# Fitting a nanobody to putidaredoxin

How does a binder grip a surface where carboxylates sit beside greasy side chains? Covering nonpolar groups is favorable, but burying a charge without a partner is costly. This site on putidaredoxin, a bacterial protein, mixes both kinds of chemistry.

Target sequence: MSSIQINVTDRDGVRTEGVEWKDFESLMECLTRNKFPILATCGGNASCSTCHSYLDQKTFVKTGGTNEEEEDLLEMLDDTRHDNSRLTCQVEWSEDLDGAEIEIAPEW

Starting nanobody: EVQLLESGGGLVQPGGSLRLSCAASGFPFSKLYMSWVRQAPGKGPEWVSGISNSGSKTYYARSVKGRFTISRDNSKNTLYLQMNSLRAEDTAVYYCARALPILSSYGTSVKIKYRGQGTLVTVSS

Co-folded model of the target and the binder:
């Protein structure tokens, strides 16, 4: 089992450094396990937008960007959708993502 | 105050067509994704179709794809649903809504932010 550390800013602007992200979980599962306010009602199937967050630009590029199914849901989010938006259920663990800055998006 | 007023429902025979309209006011309609949602008697709400703010992207539940067409006219703050090849299972109250689909292997439910009062569509011989 490997892990990396990431930094998470919640909807109140509170930044938590050094959040442990384990290699067996998606970013959404990491955020949920660490009690961040992500509604994981979709179960990680890219079937809703409740896990929406912003990744720092370097991290966004490293993840390869949005996939086709994810993009459809993100387009429905209007002005809360930014260029660096991801559904965190679609972000898989990678060693390259160590030190990522994650900002949890406003509720829709 | 947000207002959504649906019209165009009625009684129609199987295979027939109806065009629904929704007059919107009280919010920046032209900047927002909009949906049609329906609710059949005894069932939960079901997402039917959605359209991007500009109208350039349209989305459909599998049960209506190929038969229904969503459109919008941002200059008139109006959302439309053209329903063709209607079937008995399309019978429902249809709502104009700010809503997002929740897609699953078992069907399409919906998260509704707000909706209108609805217009009844009855498909019956």
């Amino acid at each position: 089992m490997s892990s990396i550390q990431i930094n998470v800013t919640d909807r109140d602007g509170v930044r938590t450094e050094g959040v442990e992200w384990k290699d067996f979980e998606s970013l959404m599962e990491c955020l949920t396990r660490n009690k961040f306010p992500i509604l994981a009602t979709c179960g990680g199937n890219a079937s809703c937008s409740t896990c929406h967050s912003y990744l720092d630009q370097k991290t966004f590029v490293k993840t390869g960007g949005t996939n086709e199914e994810e993009e459809d849901l993100l387009e429905m989010l209007d002005d809360t959708r930014h260029d660096n938006s991801r559904l965190t259920c679609q972000v898989e663990w990678s060693e390259d993502l160590d030190g990522a800055e994650i900002e949890i998006a406003p509720e829709w | 105050e947000v207002q959504l007023l649906e019209s165009g429902g009625g009684l129609v025979q199987p295979g027939g067509s109806l065009r629904l309209s929704c007059a919107a006011s009280g919010f920046p309609f032209s900047k927002l994704y909009m949906s049609w949602v329906r609710q059949a008697p005894g069932k939960g709400p079901e997402w039917v179709s959605g359209i991007s703010n500009s109208g350039s992207k349209t989305y459909y539940a599998r049960s209506v794809k190929g038969r229904f067409t969503i459109s919008r006219d941002n200059s008139k703050n109006t959302l439309y649903l053209q329903m063709n090849s209607l079937r008995a299972e399309d019978t429902a109250v249809y709502y104009c809504a700010r809503a997002l689909p929740i897609l699953s292997s078992y069907g399409t439910s919906v998260k509704i932010k707000y909706r209108g009062q609805g217009t009844l569509v009855t498909v019956s011989s």

Numbering is sequential along each chain, with no antibody scheme. The target presents helical residues D72, E75 and M76, along with loop residues S47, D78 and W108. All structures and effects described here come from computation, not from laboratory measurement.

Each step makes substitutions in the incumbent, the best nanobody so far, and is compared with it.

## Step 1: Y59L/L100V

Q: What happens with the smaller side chains of Y59L/L100V?

A: Predicted affinity falls. In the incumbent, Y59 in CDR2 rests against target D72 and M76 and hydrogen-bonds to E75, while L100 in CDR3 contacts target M76 and W108. The variant cannot be placed reliably. Lost packing is a plausible cause, but neither substitution can be blamed alone.

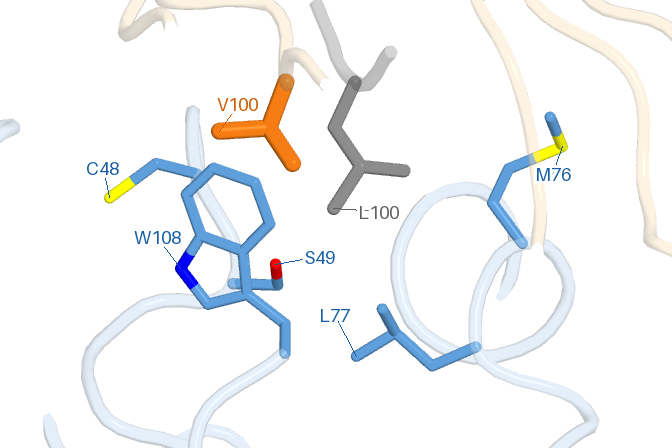
L100V near target M76, L77 and W108, with the old side chain gray, the new one orange and target residues blue. Here and below, any dashes link polar atoms that lie close in one sampled model; some don't hold up in repeat predictions, and the text doesn't count them.

## Step 2: R98G

Q: How does R98G, in CDR3, fare?

A: It is predicted to be strongly deleterious. R98 forms a salt bridge with target D78 and leans on W108. No dependable pose emerges for the variant, but glycine has no side chain for either job and may also loosen the loop.

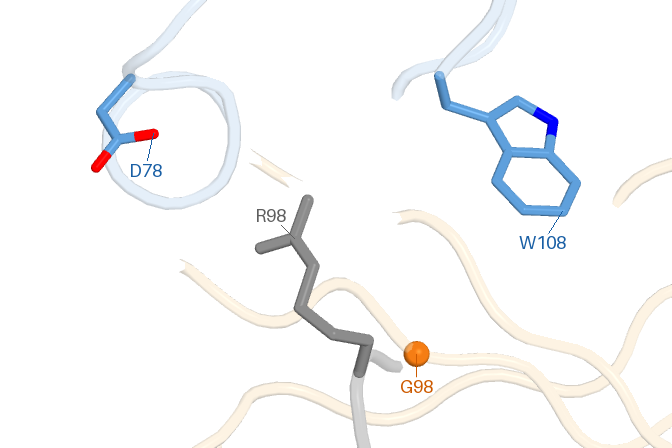
R98G beside target D78 and W108.

## Step 3: L100W

Q: What does the large ring of L100W do?

A: Predicted affinity falls sharply. Leucine fits against target M76 and W108, whereas the tryptophan variant has no trustworthy placement. The space is probably too tight for an indole.

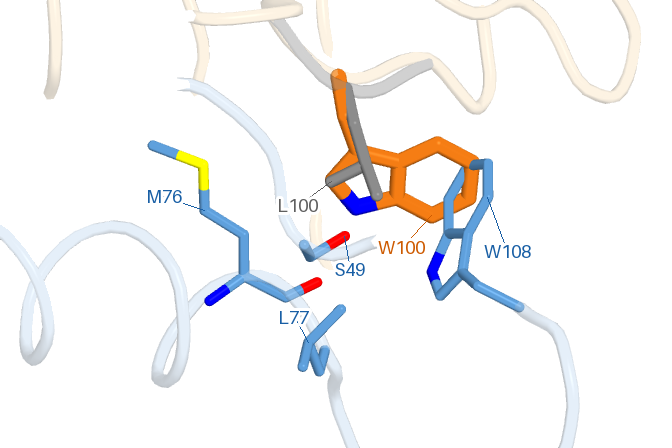
L100W laid onto the incumbent's pose, near target M76, L77 and W108.

## Step 4: L100I

Q: And leucine's isomer, L100I?

A: This substitution is predicted to be neutral, and the incumbent stays. Isoleucine keeps the contacts with target M76 and W108 and adds L77. However, the pose shifts, breaking binder Y59's hydrogen bond to target E75 and the backbone-to-backbone bond from binder L103 to target S47. The gain and losses may cancel.

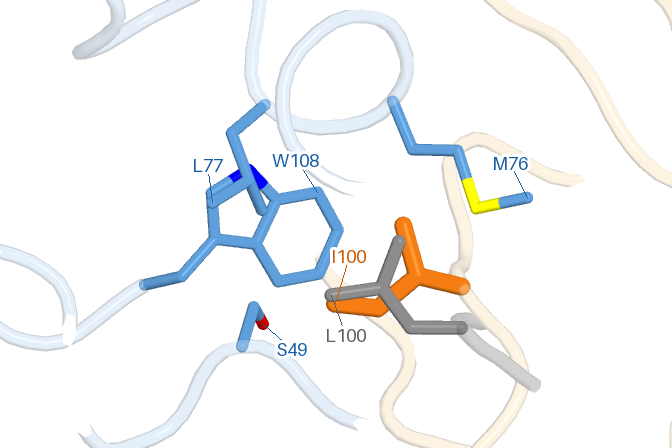
L100I among target S49, M76, L77 and W108.

## Step 5: Y59F/R98S

Q: What comes of Y59F/R98S?

A: The pair is predicted to be deleterious. Phenylalanine lacks the hydroxyl for bonding to target E75, and serine lacks the charge and reach for a salt bridge with D78. The variant's pose is uncertain, and the two effects cannot be separated.

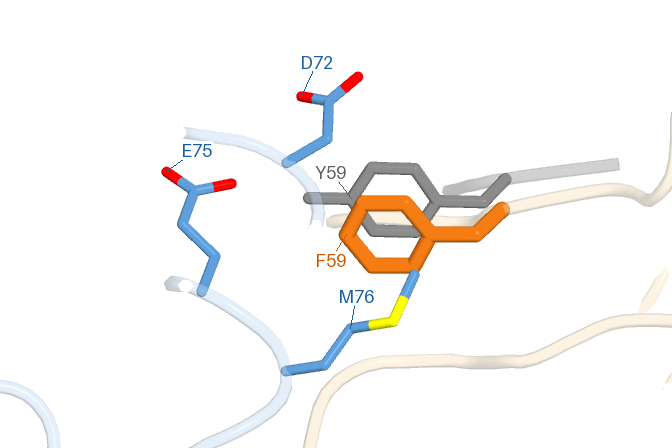
Y59F beside target D72, E75 and M76.

## Step 6: Y33R

Q: How does Y33R, a positive charge in CDR1, play out?

A: Predicted affinity falls steeply. Y33 lies against target M76 and makes a backbone hydrogen bond to D78. No reliable pose is found with arginine, which may be a poor replacement for a ring against methionine, even with acids nearby.

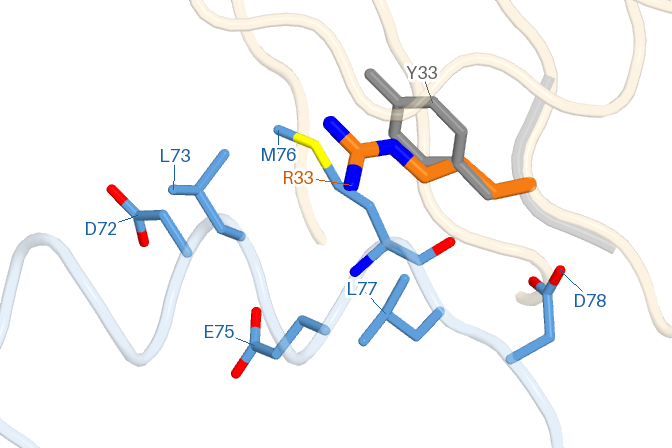
Y33R laid onto the incumbent's pose, near target D72, E75, M76 and D78.

## Step 7: L103Y

Q: What is the effect of L103Y in CDR3?

A: Predicted affinity rises, and this variant becomes the incumbent. Tyrosine preserves leucine's backbone hydrogen bonding and packing with target S47 and also reaches L73. The longer side chain probably covers more nonpolar surface on the helix.

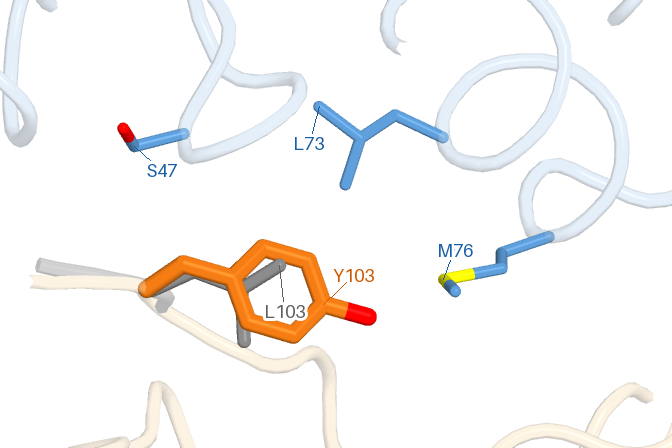
L103Y with target S47, L73 and M76.

## Step 8: S56D/K57R

Q: Does S56D/K57R, in CDR2, change the balance?

A: Predicted affinity holds about level, so the pair is not kept. Neither serine nor aspartate at 56 engages the target consistently. K57 only grazes target E75 in this incumbent, whereas arginine lies against it and forms a salt bridge. Binder I102 also meets target C48. These added contacts do not explain the flat result.

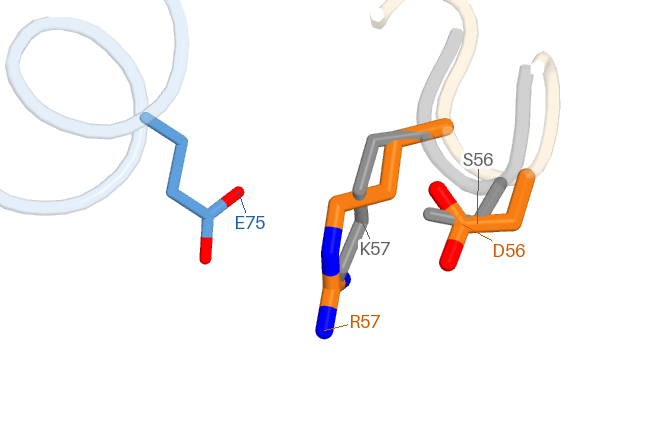
S56D/K57R near target E75.

## Step 9: Y33F/P101A

Q: Where does Y33F/P101A lead?

A: To a fall in predicted affinity. Both Y33 and CDR3's P101 contact target M76 in the incumbent. The variant sits differently: F33 meets target S47 and L73 and makes a backbone hydrogen bond to D72, while A101 pairs with S47 backbone to backbone. Losing proline's rigidity could be responsible, but this step does not isolate it.

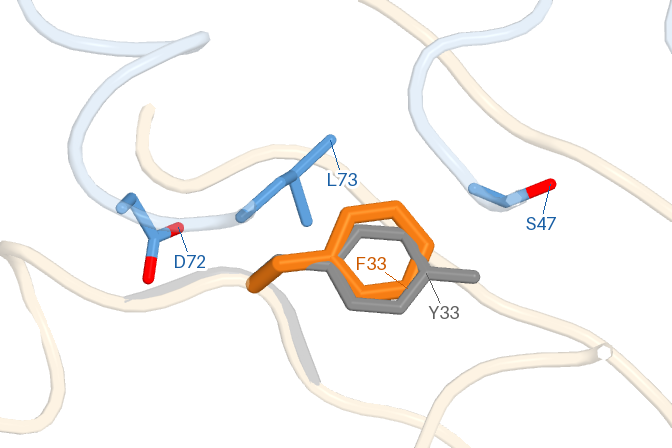
Y33F near target S47, D72 and L73, with the old binder laid onto the new pose.

## Step 10: L32K

Q: What about L32K in CDR1?

A: It is predicted to be beneficial and joins L103Y in the incumbent. Leucine merely brushes target D78, while lysine forms a salt bridge with D79. Elsewhere, binder I102 gains contact with target C48, and binder K113 hydrogen-bonds to the backbone of target W108. A flexible cation seems well matched to this acidic loop.

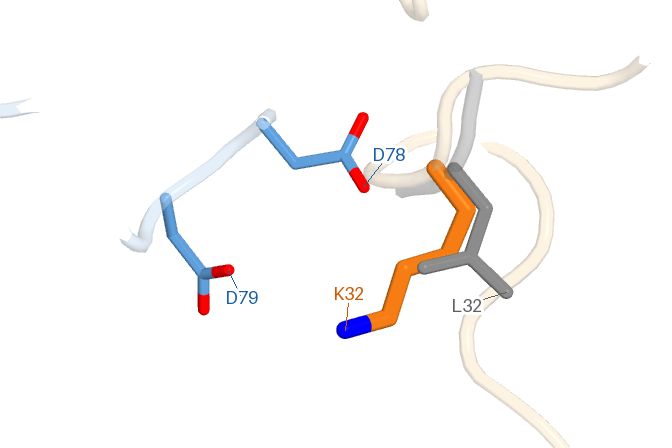
L32K beside target D78 and D79.

## Step 11: R98K

Q: R98K keeps the charge, so how does it compare?

A: Predicted affinity falls. Lysine retains both the salt bridge with target D78 and the contact with W108, so the contacts alone give no reason. Arginine's flat guanidinium group may fit the carboxylate and indole better.

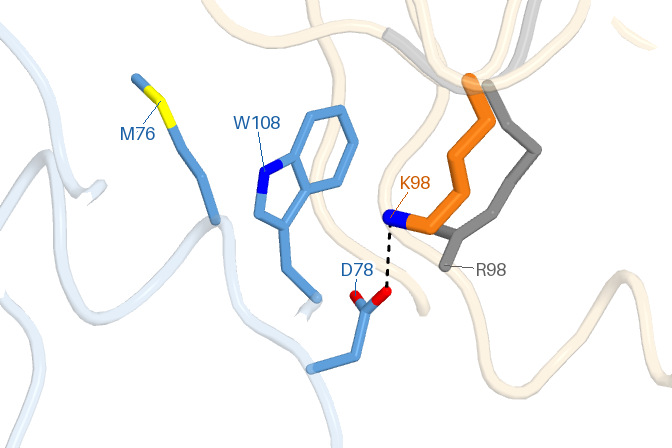
R98K with target M76, D78 and W108.

## Step 12: Y103H

Q: What follows from swapping rings with Y103H?

A: The swap is predicted to be deleterious. Histidine maintains backbone hydrogen bonding with target S47 but gives up tyrosine's packing against S47 and L73. The pose shifts, and binder K113 loses its hydrogen bond to target W108. A smaller, more polar ring apparently covers this patch less well.

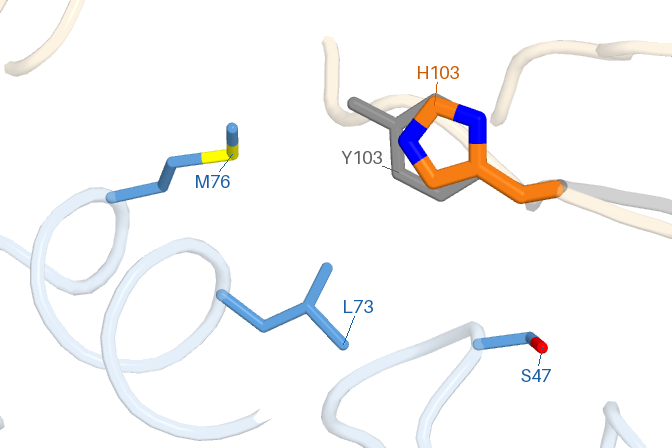
Y103H near target S47, L73 and M76.

## Step 13: K32F

Q: How does the interface respond to K32F?

A: With a large fall in predicted affinity. Phenylalanine cannot reproduce the salt bridge to target D79, and the variant yields no convincing pose. Leucine was also uncharged, so the ring's bulk may be an additional problem.

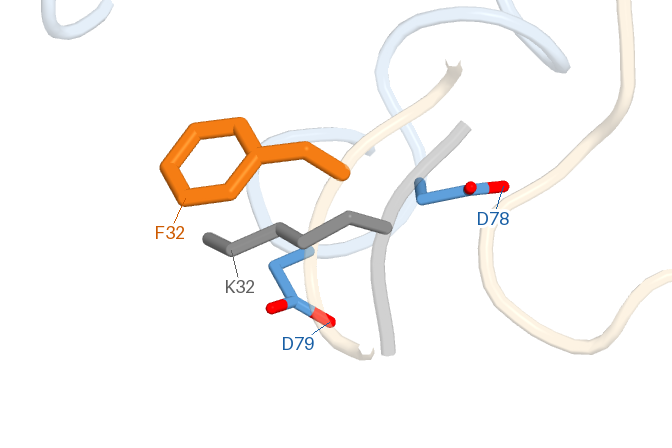
K32F beside target D78 and D79.

## Step 14: K111R

Q: Does K111R, in CDR3, make a difference?

A: It is predicted to be neutral and is not carried forward. Arginine settles against target T50, which lysine only skims, but that contact appears to add little.

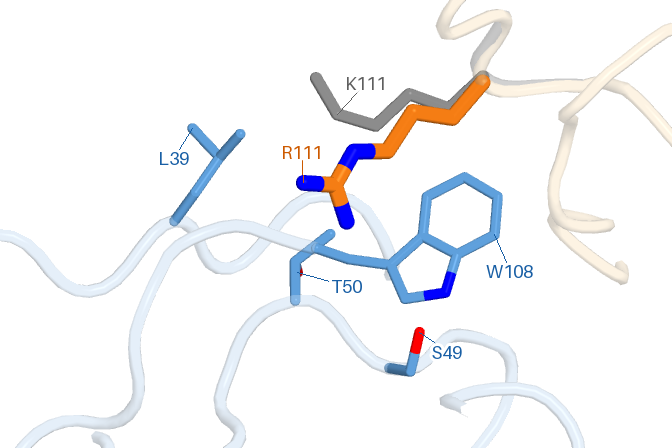
K111R among target L39, S49, T50 and W108.

## Step 15: Y33F/S52L

Q: What does Y33F/S52L bring?

A: Predicted affinity rises, and both substitutions enter the incumbent. F33 keeps tyrosine's contact with target M76 and its backbone hydrogen bond to D78, so the hydroxyl looks dispensable. In CDR2, S52 had no stable partner, whereas leucine lies against target E75, presumably along its nonpolar stem. Binder K57 also gains a salt bridge with target D72. The credit belongs to the pair, since neither substitution is tested alone.

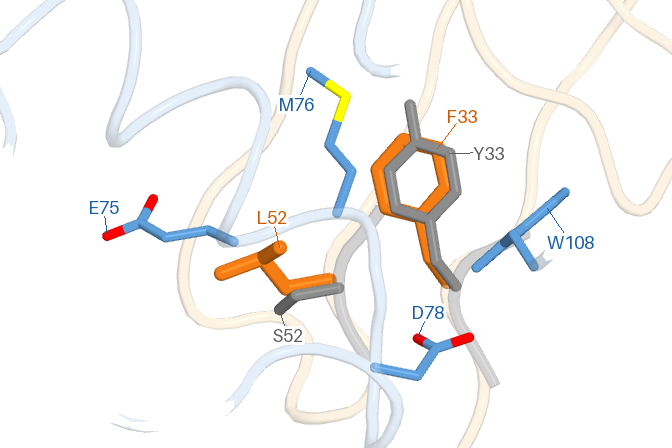
Y33F/S52L with target E75, M76, D78 and W108.

## Step 16: Y59A

Q: What is the result of Y59A?

A: It is predicted to be severely deleterious, and Y59 stays. Tyrosine contacts target D72 and M76 and hydrogen-bonds to E75. With alanine, the nanobody adopts another pose in which position 59 hardly reaches target S47. This suggests that tyrosine helps orient the binder on the helix.

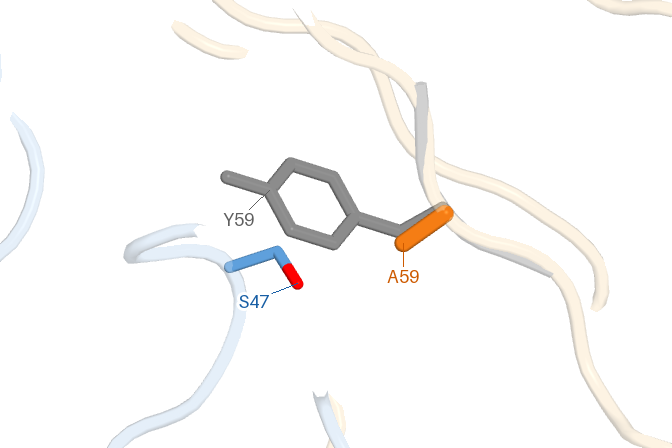
Y59A near target S47, with the old binder laid onto the new pose.

## The resulting design: L32K/Y33F/S52L/L103Y

The best design is the incumbent from step 15. Its predicted affinity is far above that of the starting nanobody, and its interface is modelled with moderate confidence.

Final sequence: EVQLLESGGGLVQPGGSLRLSCAASGFPFSKKFMSWVRQAPGKGPEWVSGILNSGSKTYYARSVKGRFTISRDNSKNTLYLQMNSLRAEDTAVYYCARALPIYSSYGTSVKIKYRGQGTLVTVSS

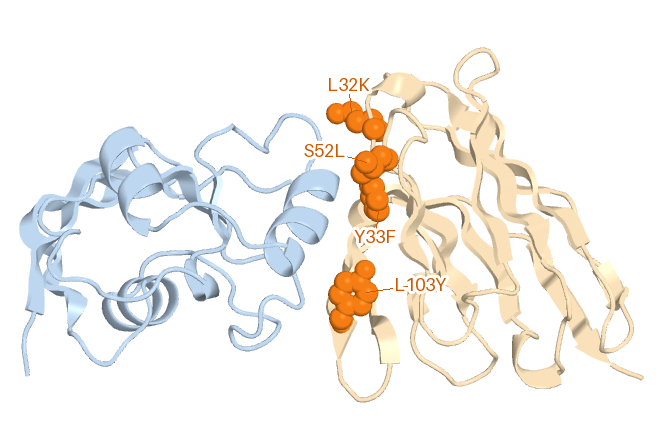
The whole final complex, with the target pale blue, the binder pale orange and side chains that differ from the start as orange spheres.

## What this target wants

The predictions favor a nonpolar core around target M76, supplied by an aromatic ring at binder position 33, tyrosine at 59, leucine or isoleucine at 100, and probably proline at 101. Tyrosine at 103 extends that cover to target L73 while its backbone holds S47. Leucine at 52 is favored together with F33.

Around the core, they favor cations that can reach the target's acids: arginine at 98 for D78, lysine at 57 for D72 and E75, and lysine at 32 near D79, although that last salt bridge is not among the final model's contacts. Binder I102 adds contact with target T41 and C48, and K113 with W108.

They disfavor alanine at 59, tryptophan at 100, histidine at 103, phenylalanine at 32, and replacing R98, even with lysine. Arginine at 33 is also one to avoid: on this acidic target, positive charge appears to pay only where it leaves the packing around the methionine intact.